# Substitutions in a nanobody against a NUDIX hydrolase

The target was a NUDIX hydrolase from the Terrabacteria group.

Target sequence: MTVRCIMVFLYKWQNGEPRYLLLKRNPKLGGYWQPVTGFIDEPETNRHAALRELTEETGIEEYERVTDPNHYFFFDMNGTSCSVSVLAVEVTDPPEIEISFEHTECKWLSYEEARQTLYWENNVETLDKLHQQLLAQGKH

Starting nanobody, numbered sequentially: QVQLVESGGGLVQPGGRLRLSCAASGFTFIAYIMQWYRQSPGTERELVAAIDTFGIGTDYGDSVKGRFTISRDNAKTTVYLEMNSLKPEDTATYYCSALRPHTQYWGRGTQVTVSS

Predicted structure:
């Protein structure tokens, strides 16, 4: 049985470039850097799950727009198959990030910094696709 | 409705072993970190063991490390605690807990008594 997961790239525009929020998982939970992620609670939609996870993991309740980069992937971990749907959320002048117990740090990073910081290859691939999409569209 | 039902507790001699089980229902089990806590009369509830969502990351209290093993079966929505080399100090009520940001569920507990 495939478990449904959500991945949310939270970004903001700074000096004409997107900057991405990454969170460092608690060392007891792997200690790696990631975007906002979580599981979809049936019968939730992808969008509802993405916004719920965003609020749970960062405290963000207000956003400028939600973008679907039209990207998804699958992975298996410890005998569990997961499908991951991806959404991107833009914020303007966000408040201080309020991380949950699942993480110990957060950083707003440029594309290059985020790319070098992400641990999983599928996360890097997703960021690359999103970043190209955002550059093609431009700020607003 | 959310349920966490512990079982496997009982009376055992020092040096013995027990296996606790916690059957979960009513929530998306894989989305939760699963934990075992224990409490003796007159003390605060303390973390015994925790296991992450995919069952890879684990954590243990110092007093049980090397003697207790936490595991989970996501298909059966069940978490386990294997307890070896039991000591009188391990006597407590053991509670199953499911943890997610802003949400925590508790079972009603199962008694473990280690006595000669």
């Amino acid at each position: 049985m495939t478990v449904r997961c959500i991945m949310v790239f939270l970004y903001k525009w700074q000096n004409g470039e997107p900057r991405y929020l990454l969170l460092k998982r608690n060392p007891k939970l792997g200690g790696y850097w990631q975007p906002v992620t979580g599981f979809i609670d049936e019968p939730e939609t992808n969008r509802h799950a993405a916004l719920r996870e965003l609020t749970e993991e960062t405290g963000i309740e207000e956003y400028e727009r939600v973008t679907d980069p039209n990207h998804y992937f699958f992975f298996d971990m410890n005998g569990t198959s997961c499908s991951v749907s991806v959404l991107a959320v833009e914020v303007t002048d966000p408040p201080e990030i309020e991380i949950s117990f699942e993480h110990t740090e957060c950083k707003w990073l440029s594309y290059e910094e985020a790319r070098q910081t992400l641990y999983w290859e599928n996360n890097v691939e997703t960021l690359d696709k999103l970043h190209q999409q955002l550059l093609a569209q431009g700020k607003h | 409705q959310v349920q966490l039902v512990e079982s496997g507790g009982g009376l055992v001699q020092p040096g013995g072993r027990l296996r606790l089980s916690c059957a979960a229902s009513g929530f998306t089990f894989i989305a939760y970190i699963m934990q075992w806590y224990r409490q003796s009369p007159g003390t605060e509830r303390e973390l015994v063991a925790a296991i992450d969502t995919f069952g890879i990351g684990t954590d243990y209290g110092d007093s049980v490390k090397g003697r207790f093993t936490i595991s989970r079966d996501n298909a059966k929505t069940t978490v386990y605690l294997e307890m070896n080399s039991l000591k009188p100090e391990d006597t407590a009520t053991y509670y199953c807990s499911a943890l997610r940001p802003h949400t925590q569920y508790w079972g009603r507990g199962t008694q473990v008594t280690v006595s000669s």

All structures and effects of substitutions were predicted by computation, not measured.

## Ile33 to Lys

Ile33 to Lys likely made a far poorer binder than the starting design, the first reference. In CDR1, Ile33 had rested against target Leu29 and Phe101, whereas the variant could not be placed reliably. A charge may be costly between such hydrophobic neighbors.

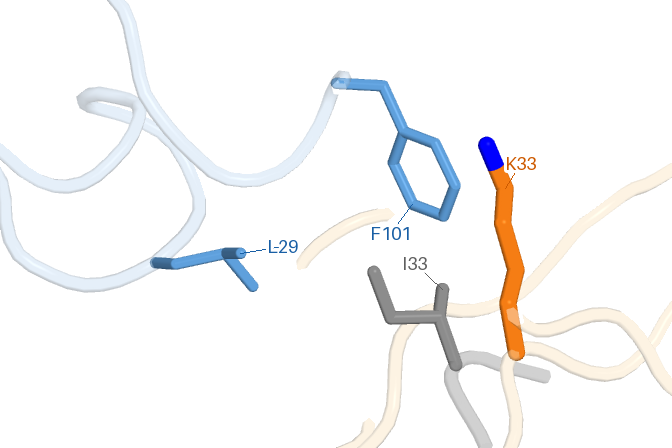
Ile33 to Lys near target Leu29 and Phe101, with the old side chain gray, the new orange and target residues blue. Dashes in these pictures mark polar contacts in a single prediction; the description keeps to bonds found in a majority of the models.

## Gly57 to Tyr and Leu99 to Lys

The modeled complex suggested that Gly57 to Tyr with Leu99 to Lys tightened binding greatly. In CDR2, glycine had only grazed target Lys28, while tyrosine lay along Lys28, Leu29 and Gly30, plausibly covering unused loop surface. Position 99 in CDR3 still touched target Phe101. Both substitutions entered the new reference, their separate effects unresolved.

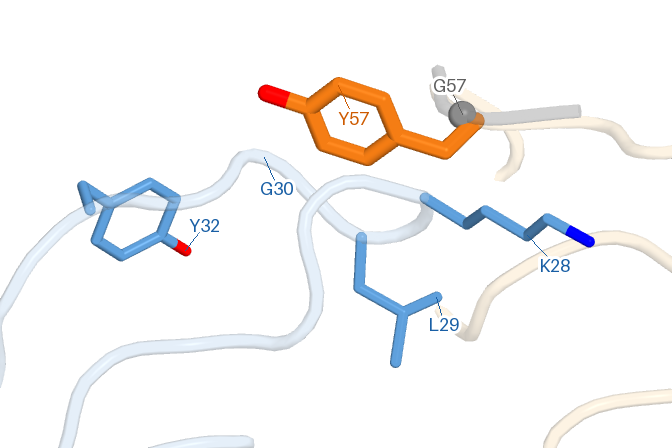
Gly57 to Tyr near target Lys28, Leu29, Gly30 and Tyr32.

## Ile33 to Thr and Ile56 to Leu

The binder was changed by Ile33 to Thr and Ile56 to Leu, and predicted binding was impaired. The smaller, polar threonine lost steady contact with target Leu29 and Phe101, while Leu56 still met target Met77 and Asn78. Lost packing was a possible cause, though neither substitution was tested alone.

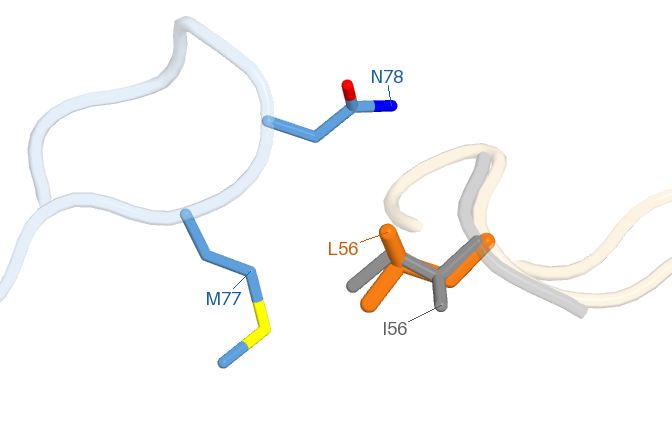
Ile56 to Leu beside target Met77 and Asn78.

## Thr28 to Pro and Thr53 to Ile

With Thr28 to Pro and Thr53 to Ile, predicted binding suffered severely. Thr28 had hydrogen-bonded to target Asp41, and Thr53 had touched target Phe39. The variant had no dependable placement. Proline lacks a hydroxyl and constrains the backbone, while isoleucine adds bulk, so either could have interfered.

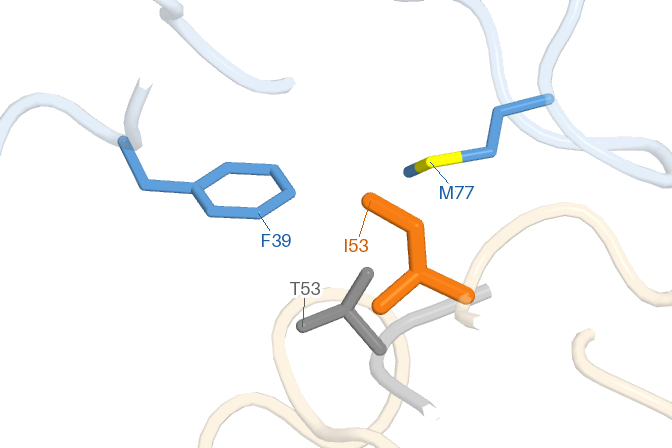
Thr53 to Ile near target Phe39 and Met77.

## Ile56 to Val and Tyr57 to Ile

Ile56 to Val with Tyr57 to Ile gave a far looser predicted binder than the reference. Ile56 had contacted target Met77 and Asn78, and Tyr57 the target's Lys28 loop. Shrinking both may have undermined CDR2's fit, but the new arrangement was too uncertain to interpret.

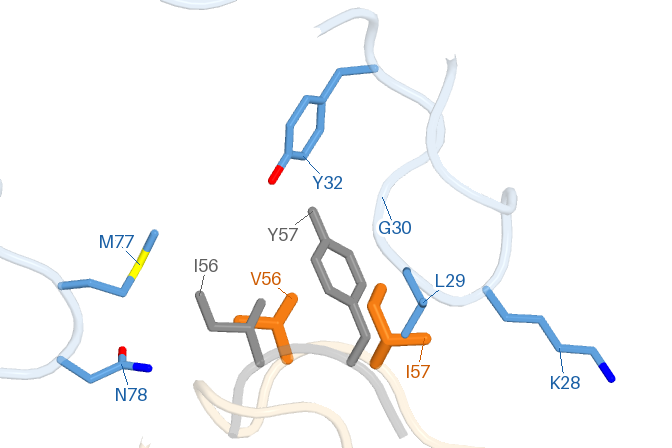
Tyr57 to Ile and Ile56 to Val near target Lys28, Leu29, Met77 and Asn78.

## Thr28 to Ser and Arg100 to Ile

Thr28 to Ser with Arg100 to Ile was expected to lower affinity sharply. In CDR3, Arg100 had formed salt bridges with target Asp41 and Glu53, despite the nearby positive charge of target Arg52. No reliable complex emerged. Serine could in principle keep Thr28's hydrogen bond, but isoleucine cannot form salt bridges.

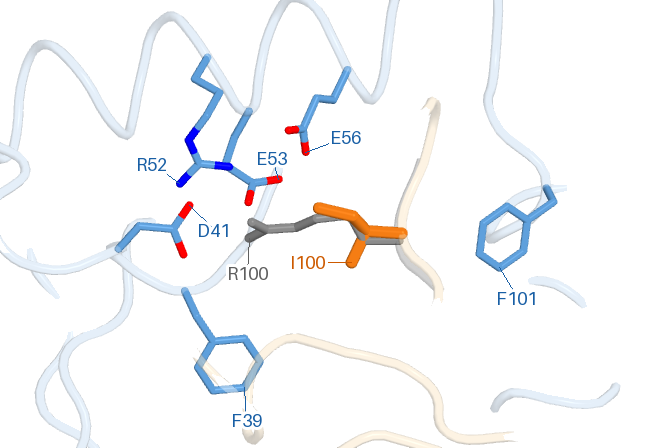
Arg100 to Ile, laid onto the earlier design's pose, near target Asp41, Arg52 and Glu53.

## Phe54 to Ile and Arg100 to Trp

Modeling suggested that Phe54 to Ile with Arg100 to Trp loosened binding greatly. In CDR2, Phe54 had nestled among target Phe39, Phe75, Met77, Thr80 and Cys82, with a backbone hydrogen bond to Asn78. The variant's position was unresolved, perhaps because it gave up both that ring and Arg100's charge.

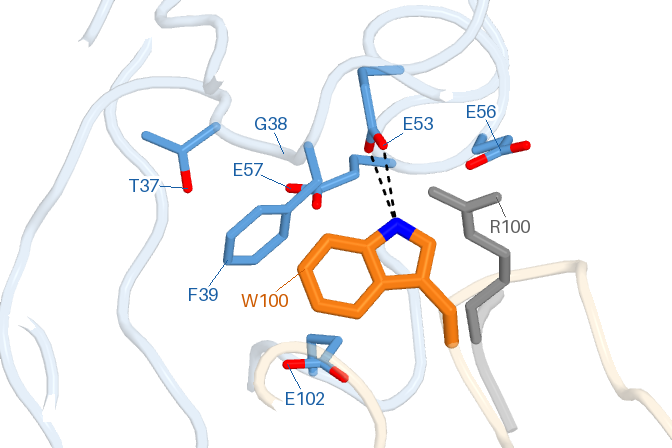
Arg100 to Trp near target Phe39, Glu53, Glu56 and Glu57.

## Phe54 to Leu and Arg100 to Lys

The binder received Phe54 to Leu and Arg100 to Lys, and a large predicted impairment followed. Although hydrophobicity and charge were conserved, no trustworthy placement was found. The target's Phe39 pocket, its acidic patch or both may therefore depend on side-chain shape too.

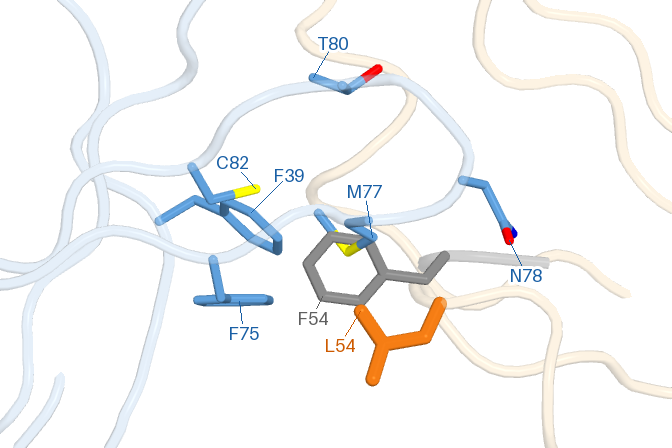
Phe54 to Leu among target Phe39, Phe75, Met77, Thr80 and Cys82.

## Ala31 to Gly and His102 to Gly

With Ala31 to Gly and His102 to Gly, predicted binding improved. Position 31 largely withdrew from target Phe39, and binder Ile30 left target Thr80. Position 102 lost its packing against target Glu56 and its hydrogen bond to that residue's backbone. However, binder Arg100 gained a salt bridge with Glu56, perhaps using the freed space. This variant became the reference.

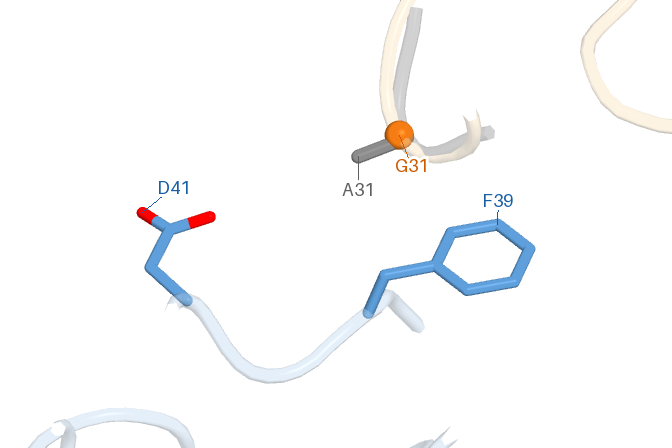
Ala31 to Gly near target Phe39 and Asp41.

## Tyr57 to Ser

Tyr57 to Ser produced a far looser predicted binder than the reference. Serine hydrogen-bonded to the backbone of target Lys28 but gave up the packing along Lys28, Leu29 and Gly30, while binder Ile30 regained target Thr80. This single substitution suggested that the ring's broad coverage was worth more than the new hydrogen bond.

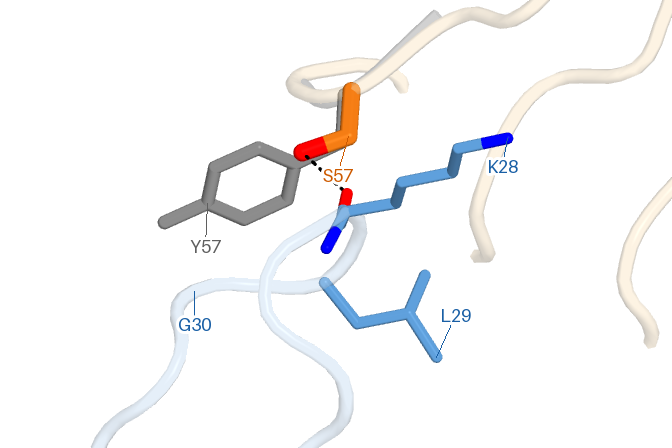
Tyr57 to Ser beside target Lys28, Leu29 and Gly30.

## Ile33 to Leu and Tyr57 to Ile

Ile33 to Leu with Tyr57 to Ile was expected to lower affinity. Leu33 kept target Phe101 but lost Leu29, while Ile57 touched only Leu29 of the loop that tyrosine had covered. Hydrophobicity alone seemed insufficient without matching shape.

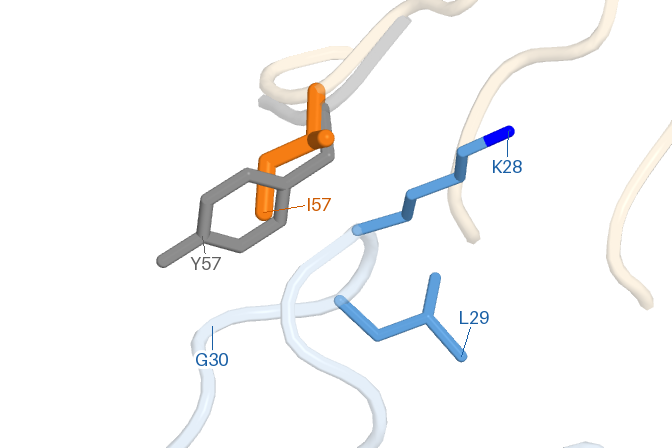
Tyr57 to Ile beside target Lys28, Leu29 and Gly30.

## Ile33 to Met and Arg100 to His

The modeled complex suggested that Ile33 to Met with Arg100 to His loosened binding. Methionine preserved the contacts with target Leu29 and Phe101. Histidine replaced the salt bridges to target Asp41 and Glu56 with a hydrogen bond to Glu56. Being shorter and mostly neutral, it probably suited these acids less well, though methionine may also have contributed.

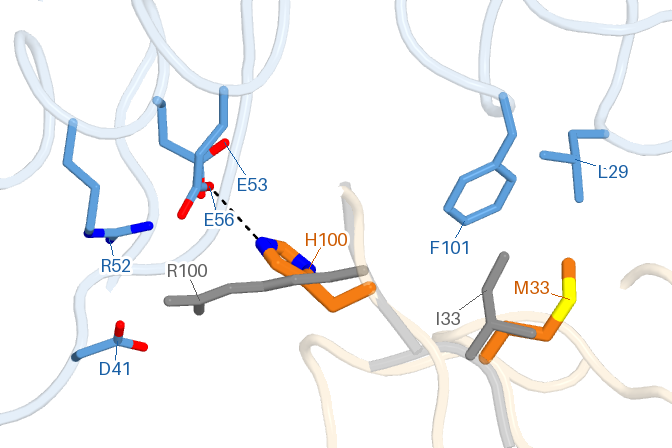
Arg100 to His and Ile33 to Met near target Leu29, Asp41, Glu56 and Phe101.

## Phe54 to Met and Pro101 to Lys

The binder was changed by Phe54 to Met and Pro101 to Lys, which severely impaired predicted binding. Pro101 had lain against target Glu56, Ser100, Phe101 and Glu102, and Phe54 in the target's Phe39 pocket. The variant could not be positioned with confidence, possibly because flexible chains replaced both rigid rings.

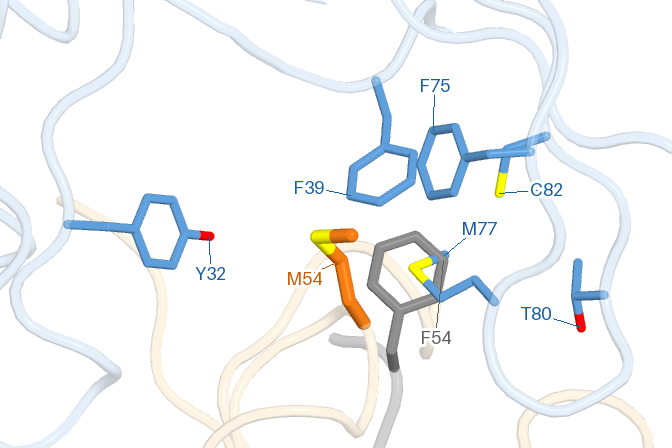
Phe54 to Met among target Phe39, Phe75, Met77 and Cys82.

## Gly31 to Ala and Lys99 to Leu

With Gly31 to Ala and Lys99 to Leu, predicted binding was essentially unaffected, and the reference stayed. Ala31 regained target Phe39, binder Ile30 regained target Thr80, and position 99 still touched target Phe101. Unless these reversions canceled each other, the earlier gains probably owed more to Tyr57 and Gly102.

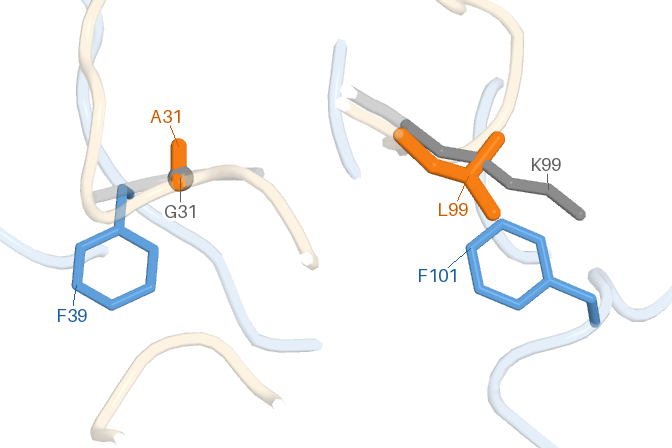
Lys99 to Leu and Gly31 to Ala near target Phe101 and Phe39.

## Ile56 to Val and Pro101 to Thr

Ile56 to Val with Pro101 to Thr yielded a looser predicted binder. Valine retained target Met77 and Asn78. Threonine kept target Glu56 and Ser100 but lost Phe101 and Glu102. Proline's ring may have held CDR3 against that loop, although a cost from valine could not be excluded.

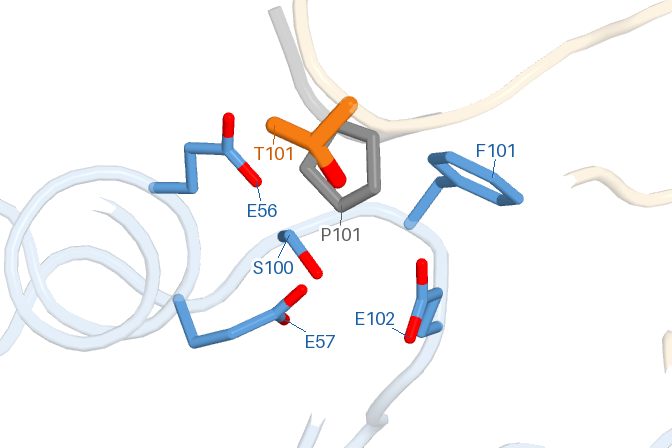
Pro101 to Thr near target Glu56, Ser100, Phe101 and Glu102.

## Ile30 to Leu and Phe54 to Trp

Ile30 to Leu with Phe54 to Trp was expected to reduce affinity greatly. Leu30 still touched target Val3 and Phe39, and Trp54 kept all of phenylalanine's partners, though binder Ile56 lost target Asn78. The contacts did not explain so large a drop.

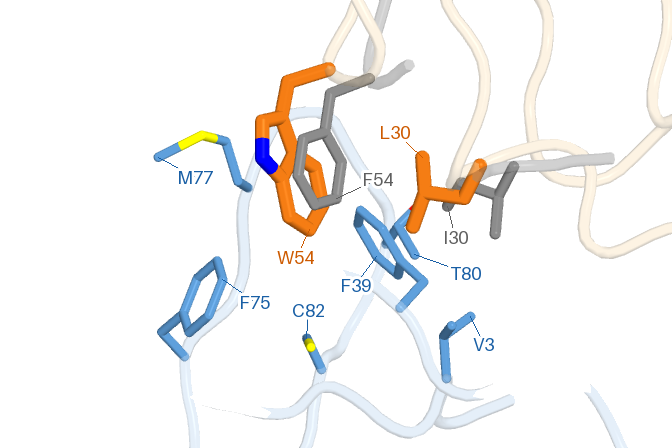
Phe54 to Trp and Ile30 to Leu near target Val3, Phe39, Phe75 and Met77.

## Thr53 to His

Thr53 to His likely made a better binder and was carried into the reference. In CDR2, histidine kept threonine's contact with target Phe39 and added a hydrogen bond to target Glu102. Its longer, polar side chain apparently reached the acid without sacrificing packing.

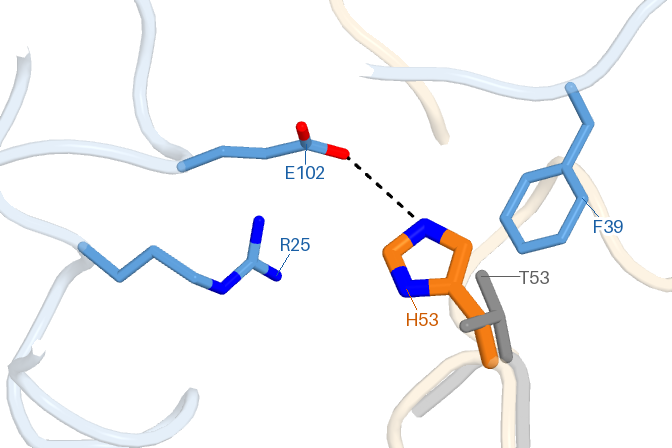
Thr53 to His near target Arg25, Phe39 and Glu102.

## Ile30 to Leu and Tyr57 to Leu

Modeling suggested that Ile30 to Leu with Tyr57 to Leu weakened binding drastically. Ile30 had touched target Val3 and Phe39, and Tyr57 the target's Lys28 loop. The new contacts could not be established. The result fit a preference for tyrosine, but Leu30 had also appeared in another large loss.

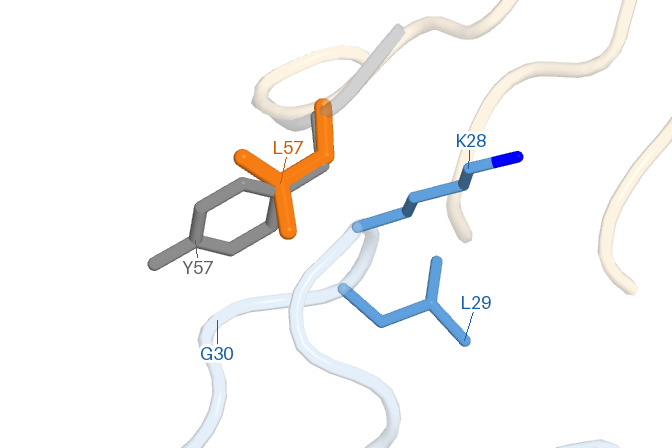
Tyr57 to Leu beside target Lys28, Leu29 and Gly30.

## The final design and what the target favors

The Thr53 to His variant was best overall, with far better predicted binding than the start. It also carried Ala31 to Gly, Gly57 to Tyr, Leu99 to Lys and His102 to Gly.

Final sequence: QVQLVESGGGLVQPGGRLRLSCAASGFTFIGYIMQWYRQSPGTERELVAAIDHFGIYTDYGDSVKGRFTISRDNAKTTVYLEMNSLKPEDTATYYCSAKRPGTQYWGRGTQVTVSS

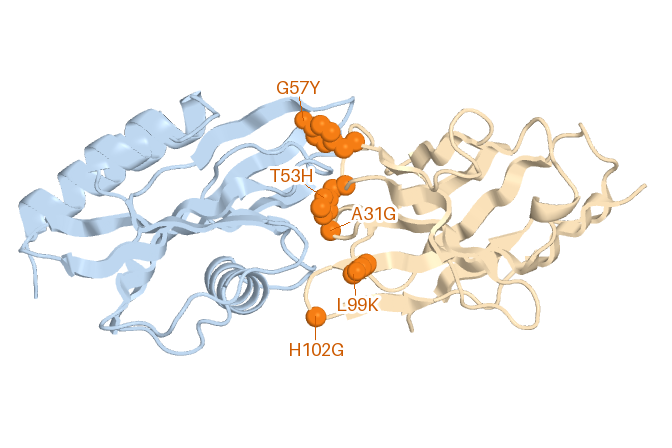
The final complex, with the target pale blue, the binder pale orange and side chains that differ from the start as orange spheres.

The predictions favored rings in CDR2: Phe54 in the target's hydrophobic Phe39 pocket, Tyr57 across its Lys28 loop, and His53 reaching its Glu102. In CDR3, they favored a positive Arg100 pairing with target Asp41 and Glu56, a rigid Pro101 against target Phe101, and probably glycine at 102. Isoleucines at binder positions 30, 33 and 56 supplied surrounding packing, and Thr28 hydrogen-bonded to target Asp41. Binder positions 31 and 99 appeared more tolerant.

The predictions disfavored lysine at 33, smaller side chains at 57, and every variant that replaced Phe54, Arg100 or Pro101, even conservatively. Those three were only changed alongside another residue, so their individual importance remained an inference.